Tuning a minibinder against a Pseudomonas phosphopantetheinyl transferase

The target was a 4'-phosphopantetheinyl transferase family protein from Pseudomonas aeruginosa, possibly just one domain of it. Its binding site consisted mostly of beta strands rich in valine, leucine and alanine, bordered by loops carrying tryptophans and charged residues.

Target sequence: WWPGLASIDAEGEVLVVDLLVGTVGEDRAPVWPAAISGSITHGDRWAAALVAARGDWRGLGLDVETLLEAERARYLHGEILTEGERLRFADDLERRTGLLVTLAFSLKESLFKALYPLVGKRFYFEHAELLEWRADGQARLRLLTDLSPEWRHGSELDAQFAVLDERLLSLVAVGA

The starting design, a 64-residue minibinder: PKVTIYEINIDGKPLTLAIAEFDEDDEDYDDDDDVYVVKIAVDEDGKHVKGVEPEIVKLKELLQ

Folding the sequences together gives this model.
């Protein structure tokens, strides 16, 4: 089988993962081979891809965001956070505003990317909430709306994140 | 441009994360509307194929 930059169709399929950098990539969704789940994201001077065997993970979401400064995060928090989140994380909202708001935004973006291919239905910031986050990069999310018989109000998912060079990277992986 | 490949394990199931970072002074970074593609090789399990270096190309070159 051909490892690398061009596909050779043998028993072991090899994919080329295209990372898009620039202003033109939104209408150019990646085409994943049947055996692979994936997600891409890009930000100022970063491009990233997350891939895995579809037999392990049937939905993947990946998102990168520049950490918001506190004043900007405070300005945006009402559109990103639910009332429940604002109450649950009141101390974080006061002490770590930029981190909290960026994290919630990015996790909800990754959640959408992971679930949309599975449910075929758009949903927005008010339809999910962050339940918990830890310094070791673990987070937990809950849906606040019904998206499908499998994905209903109250459904919970694990998520992960990392802070790298003033950027926050988040991912959601849905088990097969 | 710098490409870093990470192997992630969640519940014992691997994922591959690739990050490309472009410097403003990078000679490969065009200030026009060019879109760059970082190509990596993975097997059907989604694992990076060792020995195949990432490649950076302009999207225009891939579309032929």
């Amino acid at each position: 089988w051909w490892p690398g930059l061009a596909s050779i169709d043998a028993e072991g399929e090899v994919l080329v993962v295209d990372l898009l950098v620039g202003t033109v990539g939104e209408d150019r969704a990646p085409v994943w081979p049947a055996a692979i789940s994936g997600s891409i994201t890009h930000g100022d001077r970063w491009a990233a891809a997350l891939v895995a065997a579809r037999g392990d993970w049937r939905g993947l979401g990946l998102d990168v965001e520049t950490l918001l400064e506190a004043e900007r995060a405070r300005y945006l928090h009402g559109e990103i956070l639910t009332e429940g989140e604002r109450l649950r994380f009141a101390d974080d909202l006061e002490r770590r505003t930029g981190l909290l708001v960026t994290l919630a935004f990015s996790l909800k973006e990754s959640l959408f990317k992971a679930l949309y291919p599975l449910v075929g239905k758009r949903f927005y910031f008010e339809h999910a909430e962050l339940l918990e986050w830890r310094a070791d990069g673990q987070a937990r999310l809950r849906l606040l709306t019904d998206l499908s018989p499998e994905w209903r109000h109250g459904s919970e998912l694990d998520a992960q994140f990392a802070v790298l060079d003033e950027r926050l990277l988040s991912l959601v992986a849905v088990g097969a | 441009p710098k490409v870093t490949i990470y192997e992630i394990n969640i519940d014992g199931k691997p994922l591959t994360l690739a990050i490309a970072e472009f410097d403003e002074d990078d000679e490969d970074y065009d200030d026009d509307d060019d879109v760059y593609v970082v190509k990596i090789a993975v097997d059907e399990d989604g694992k990076h194929v060792k020995g195949v270096e990432p490649e950076i190309v302009k999207l225009k070159e891939l579309l032929q």

All structures and outcomes here came from a computational model, so they are plausible predictions that have not been checked by measurement.

At the start, the binder's second strand formed backbone hydrogen bonds along the target from R45 to V51, and its third strand did the same along target V17 to V21. Each step made substitutions in the best design so far, called the parent.

In step 1, the I8W/V37Y variant was predicted to keep its affinity. On the binder's first strand, I8 had only grazed target L50 and L171, and the larger tryptophan settled against L171. On the third strand, tyrosine gave up the contacts V37 had made with target D18 and L20. The binder also shifted, and its L15 lost some packing. Gains and losses may have cancelled, and the starting design remained the parent.

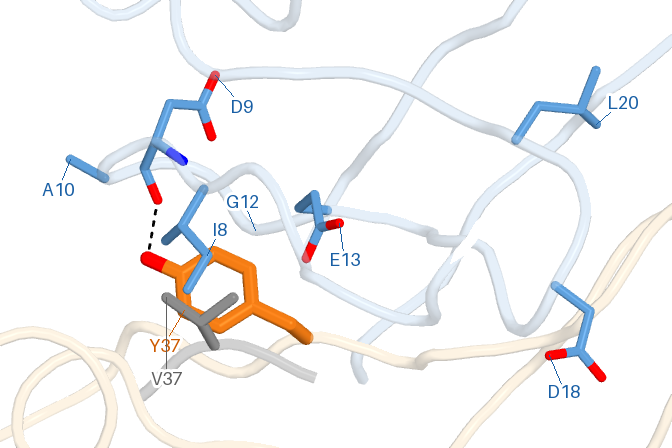
V37Y near target D18 and L20, with the old side chain in gray, the new one in orange and target residues in blue. Here and below, any dashes link polar atoms that lie close in one sampled model; the text goes by what most predictions agree on, which may be fewer bonds.

In step 2, L15F/Y29W was expected to leave binding about as it was. Binder L15, on the second strand, sat in a hydrophobic patch formed by target L50, A52, W57 and L60. Phenylalanine kept those contacts and reached target A173, while the new loop tryptophan lay against target R45. The patch apparently had room for a larger nonpolar group, but neither substitution was kept.

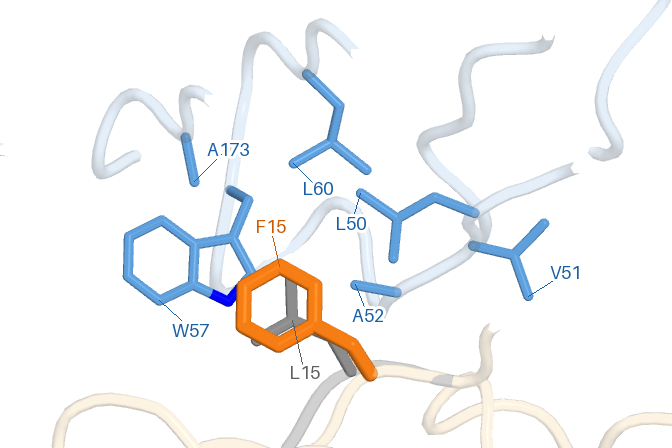
L15F among target L50, A52, W57, L60 and A173.

Step 3 applied D31P/Y36F, which yielded a tighter binder in the model. Loop residue D31 had made no lasting contact, whereas proline formed a backbone hydrogen bond with target T23. Binder position 36 kept its backbone bond to target V21, and binder K39 gained a salt bridge with target D18. Proline may have steadied the loop in a useful shape, although its effect could not be separated from removing the tyrosine hydroxyl. This variant became the parent.

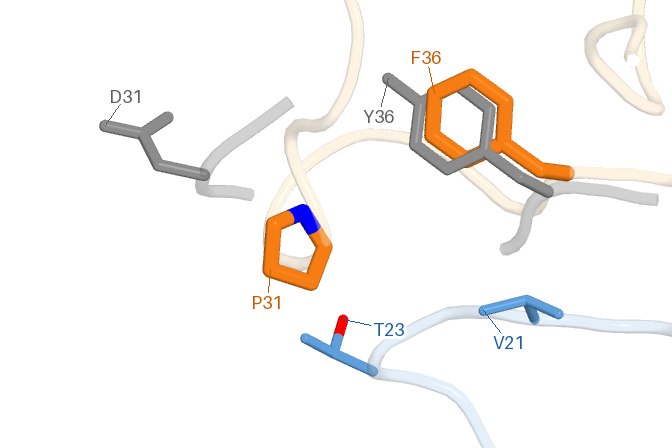
D31P and Y36F with target V21 and T23.

In step 4, T16S/K39F seemed to diminish predicted affinity. Serine preserved the second strand's backbone bond to target V51. On the third strand, phenylalanine kept contact with target V16 and added W2 and L5, but could not replace the lysine's salt bridge. Binder F36 and I40 also lost their backbone bonds to the target, suggesting that the extra packing did not pay for disturbed strand pairing. The parent stayed.

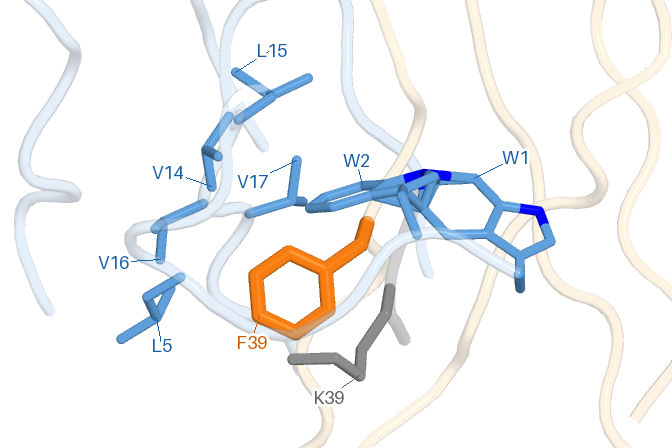
K39F near target W2, L5 and V16.

The P14S/T16S variant of step 5 was predicted to bind less avidly than the parent. Position 14, early in the binder's second strand, only brushed the target as either proline or serine, and S16 again held its backbone bond. Binder L17 traded target L169 for L50, and the salt bridge from binder K39 to target D18 disappeared. These indirect changes may have mattered, but the substituted sites offered little explanation. The variant was dropped.

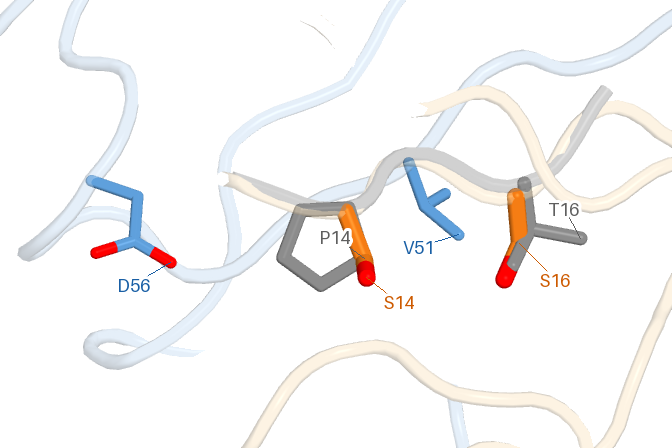
P14S and T16S with target V51 and D56.

Against the parent, step 6's D32E/D45M variant lost on computed affinity. Both positions lay in binder loops. Glutamate lost the faint contact D32 had with target T23, and methionine kept the backbone bond to target A53 without adding packing. Elsewhere, binder F22, V35 and K39 came away from target V21, L20 and V16 respectively, so a loosening along that target strand may explain the result. Neither substitution went forward.

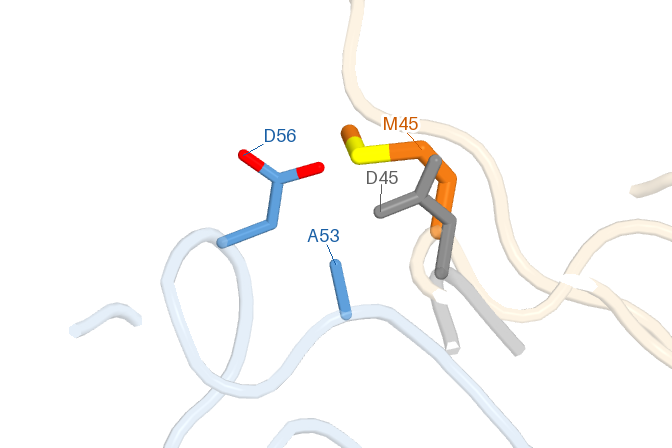
D45M beside target A53 and D56.

In step 7, the D23W/I40W variant lost affinity in the model. In the binder's loop, W23 skimmed target R45 just as aspartate had. On the third strand, W40 leaned on target V51 but no longer made the backbone bond to target V17, and neighboring K39 lost its salt bridge. The bulky ring may have pushed the strand out of place. The parent was retained.

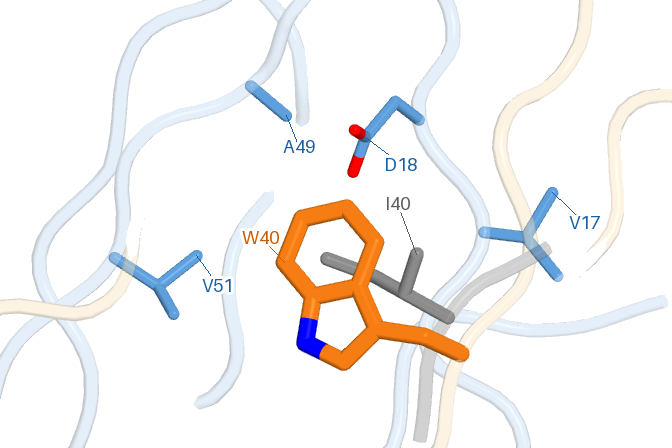
I40W with target V17, D18, A49 and V51.

In step 8, P14S/F22V was expected to improve binding. This time S14 made a hydrogen bond with target W57 through the backbone. At the other end of the second strand, valine gave up phenylalanine's contact with target V21 while keeping both the packing and the backbone bond with target R45. The following binder loop gained hydrogen bonds from Y29 to the backbone of target D44 and from D32 to target T23, and binder E21 moved clear of the like charge on target D165. The smaller, strand-favoring valine may have let this region settle, though neither substitution was tested alone. Both were carried forward.

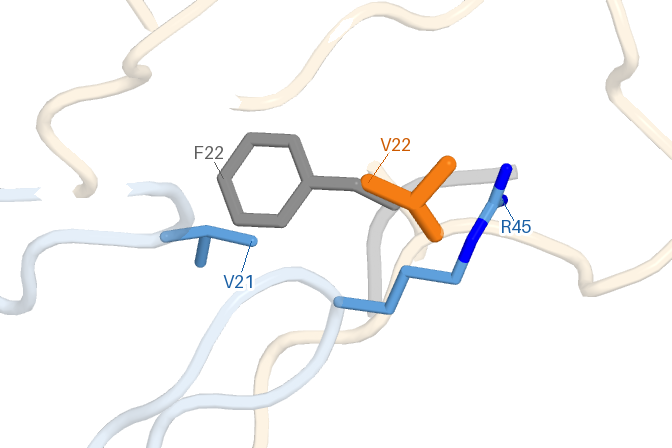
F22V beside target V21 and R45.

Applied to this new parent in step 9, T16S/G51I yielded a binder predicted to be tighter. G51, on the binder's fourth strand, had made no steady contact, whereas isoleucine covered target A49 and V51. S16 kept its backbone bond. The binder shifted, bringing its L17 onto target L50 and its F36 onto target A47, although its loop lost contacts with target T23 and D44 and its E21 again approached target D165. Since T16S had appeared in two losing pairs, burying nonpolar surface with isoleucine was the likelier cause, but the parent had changed too. The variant became the parent.

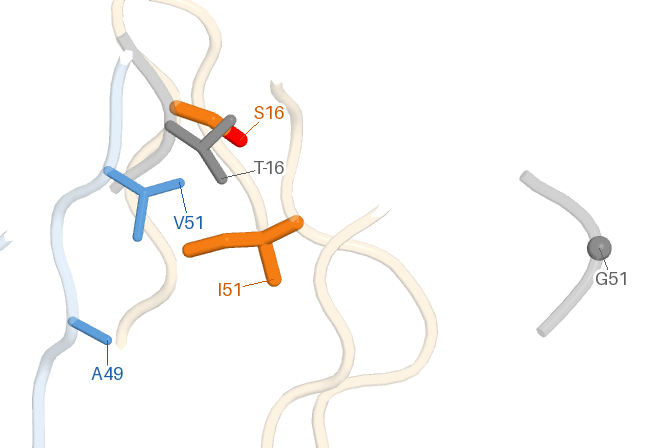
T16S and G51I with target A49 and V51.

In step 10, S16A/D32E appeared to diminish modelled affinity. Alanine maintained the backbone bond to target V51, and the longer loop glutamate rested against target G22. Binder I40 gained contact with target I36, but on the fourth strand V49 lost that same partner and I51 lost target A49. Poorer fourth-strand packing was a possible cause. D32E had now figured in two losses, never alone, and the parent stood.

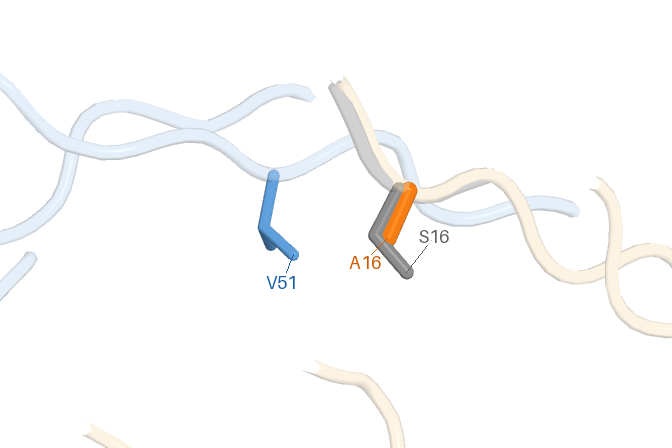
S16A next to target V51.

The L15R/A18T variant of step 11 was expected to bind far less avidly than the parent. Binder L15 had occupied the hydrophobic patch around target L50 and W57, and A18 had paired with the backbone of target A49. The model could not place the variant reliably, so there were no new contacts to read. Burying arginine's charge in that patch would probably be costly, and threonine might also have crowded the paired strands. Both were discarded.

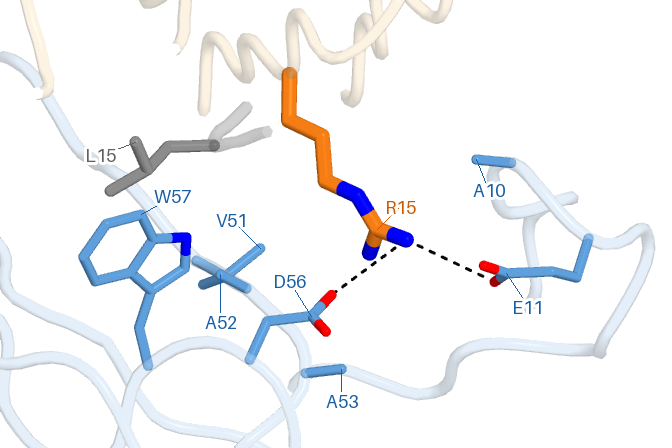
L15R with target A52, D56 and W57.

Against the parent, step 12's V22E/F36Y variant lost heavily on predicted affinity. E22 kept the backbone bond to target R45 and even added packing with target V21 and W46. In this parent, binder F36 paired with target L19, rather than V21 as earlier, and nestled against target L19, A47 and A48. Tyrosine lost that backbone bond and the alanine contacts. Both substitutions put polar groups near nonpolar surface, where shedding water may have cost more than it returned. The parent was unchanged.

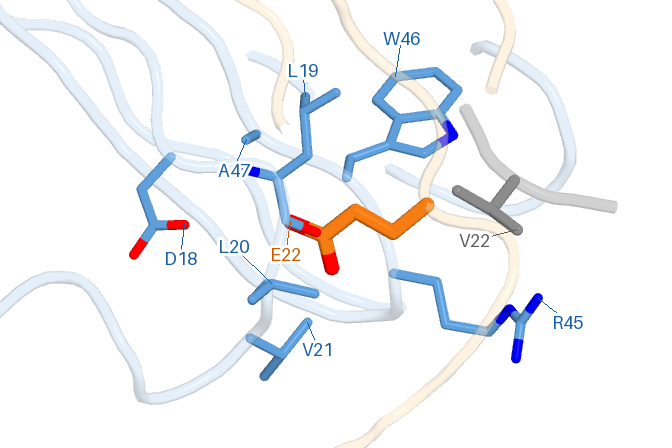
V22E with target V21, R45 and W46.

In step 13, the L15M/I19M variant roughly kept its computed affinity. M15 retained leucine's contacts in the hydrophobic patch and extended to target L171. Farther along the second strand, M19 left target W46 for L164 and L169. As with phenylalanine earlier, a different nonpolar side chain at binder position 15 seemed tolerable, but the pair was not adopted.

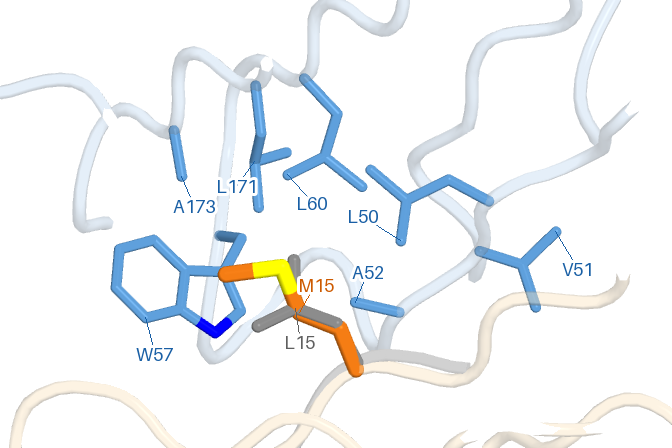
L15M among target L50, A52, W57, L60 and L171.

In step 14, D23E/D43N was expected to leave binding much the same. Both were conservative changes in binder loops. E23 preserved the backbone hydrogen bond with target R45, and N43 lost only a glancing contact with target E13. Little at the interface seemed to depend on these particular side chains, and the parent stayed.

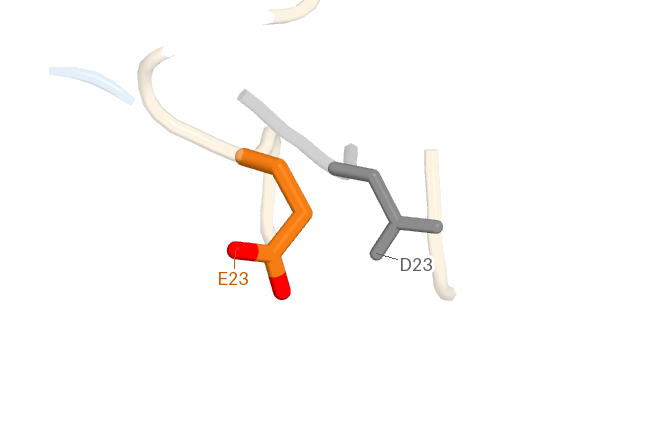
D23E, with no target residue close enough to be drawn.

Step 15 applied I10E/L59Y, yielding a far looser binder in the model. On the first strand, I10 had rested against target W57 and Q160, and glutamate held only W57. In the binder's helix, tyrosine lost leucine's slight contact with target P3. The binder shifted, and its D23 and Y29 let go of target R45 as its E24 moved in. A charge at the edge of the hydrophobic patch was a plausible cause, though L59Y may have contributed. The variant was set aside.

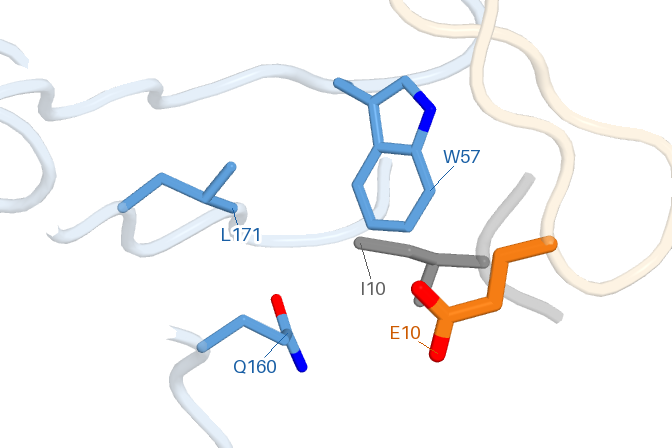
I10E near target W57, Q160 and L171.

In step 16, D26F/I40A seemed to diminish predicted affinity sharply. In this parent, third-strand I40 paired with the backbone of target L15 and packed against target L15 and V51. Alanine lost that packing and bonded to target V14 instead. The loop phenylalanine found target L20 and V21, where aspartate had merely brushed target R45. Together with step 7, this suggested that binder position 40 suited a medium-sized side chain. Neither substitution was kept.

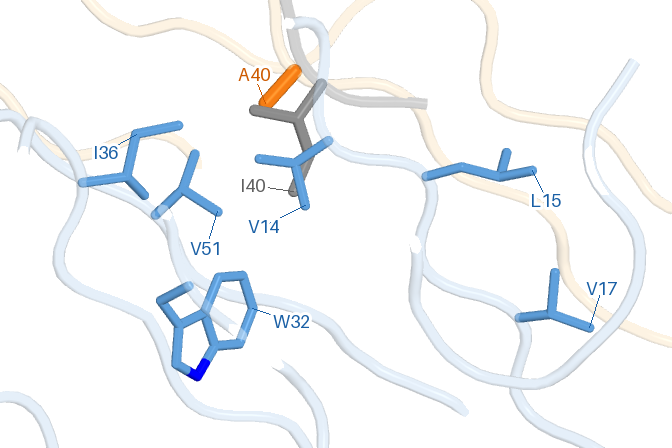
I40A with target V14, L15 and V51.

The P31L/V49M variant of step 17 was predicted to bind much less avidly than the parent. Leucine lost the loop proline's light contacts with target V21, G22 and T23. On the fourth strand, methionine kept target I36, A52 and A53 but lost V51. The third strand slipped by a residue, with binder F36, V38 and I40 now bonding to target D18, V16 and V14, and binder D23 and Y29 released target R45. A more flexible loop or a poorly fitting methionine could have caused the slip. The parent was retained.

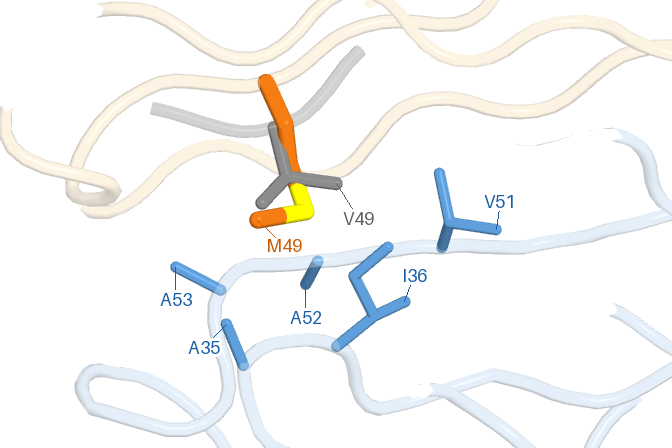
V49M among target I36, V51, A52 and A53.

The best design overall was the one made in step 9. It carried P14S/T16S/F22V/D31P/Y36F/G51I and was predicted to bind far better than the start, with a confidently modelled interface.

Final sequence: PKVTIYEINIDGKSLSLAIAEVDEDDEDYDPDDDVFVVKIAVDEDGKHVKIVEPEIVKLKELLQ

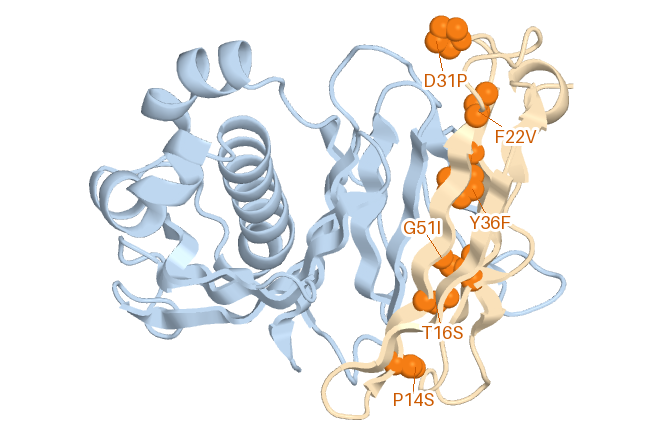
The final complex, with the target in pale blue, the binder in pale orange and side chains that differ from the start as orange spheres.

The predictions favored a binder that paired backbone to backbone with two target strands: binder S16, A18, A20 and V22 along target V51 to R45, and binder D34, F36, V38, I40 and V42 along target V21 to E13. Around that frame they favored nonpolar side chains of fitting size. Binder position 15 accepted leucine, methionine or phenylalanine in the patch around target L50 and W57, with binder I10 at its edge. Binder F36 suited target L19, A47 and A48, while the branched side chains of binder I40, V49 and I51 gathered around target V51. Valine at binder position 22 and proline at 31 also belonged to improving pairs.

The predictions disfavored variants with a charge at binder position 10, 15 or 22, a hydroxyl restored at 36, a very large or very small residue at 40, or leucine at 31 together with methionine at 49. Because substitutions always came in pairs, each of these preferences was an inference. More broadly, new contacts from bulky residues did not help when strand pairing suffered, and the model preferred hydrophobic packing that left the strands well paired.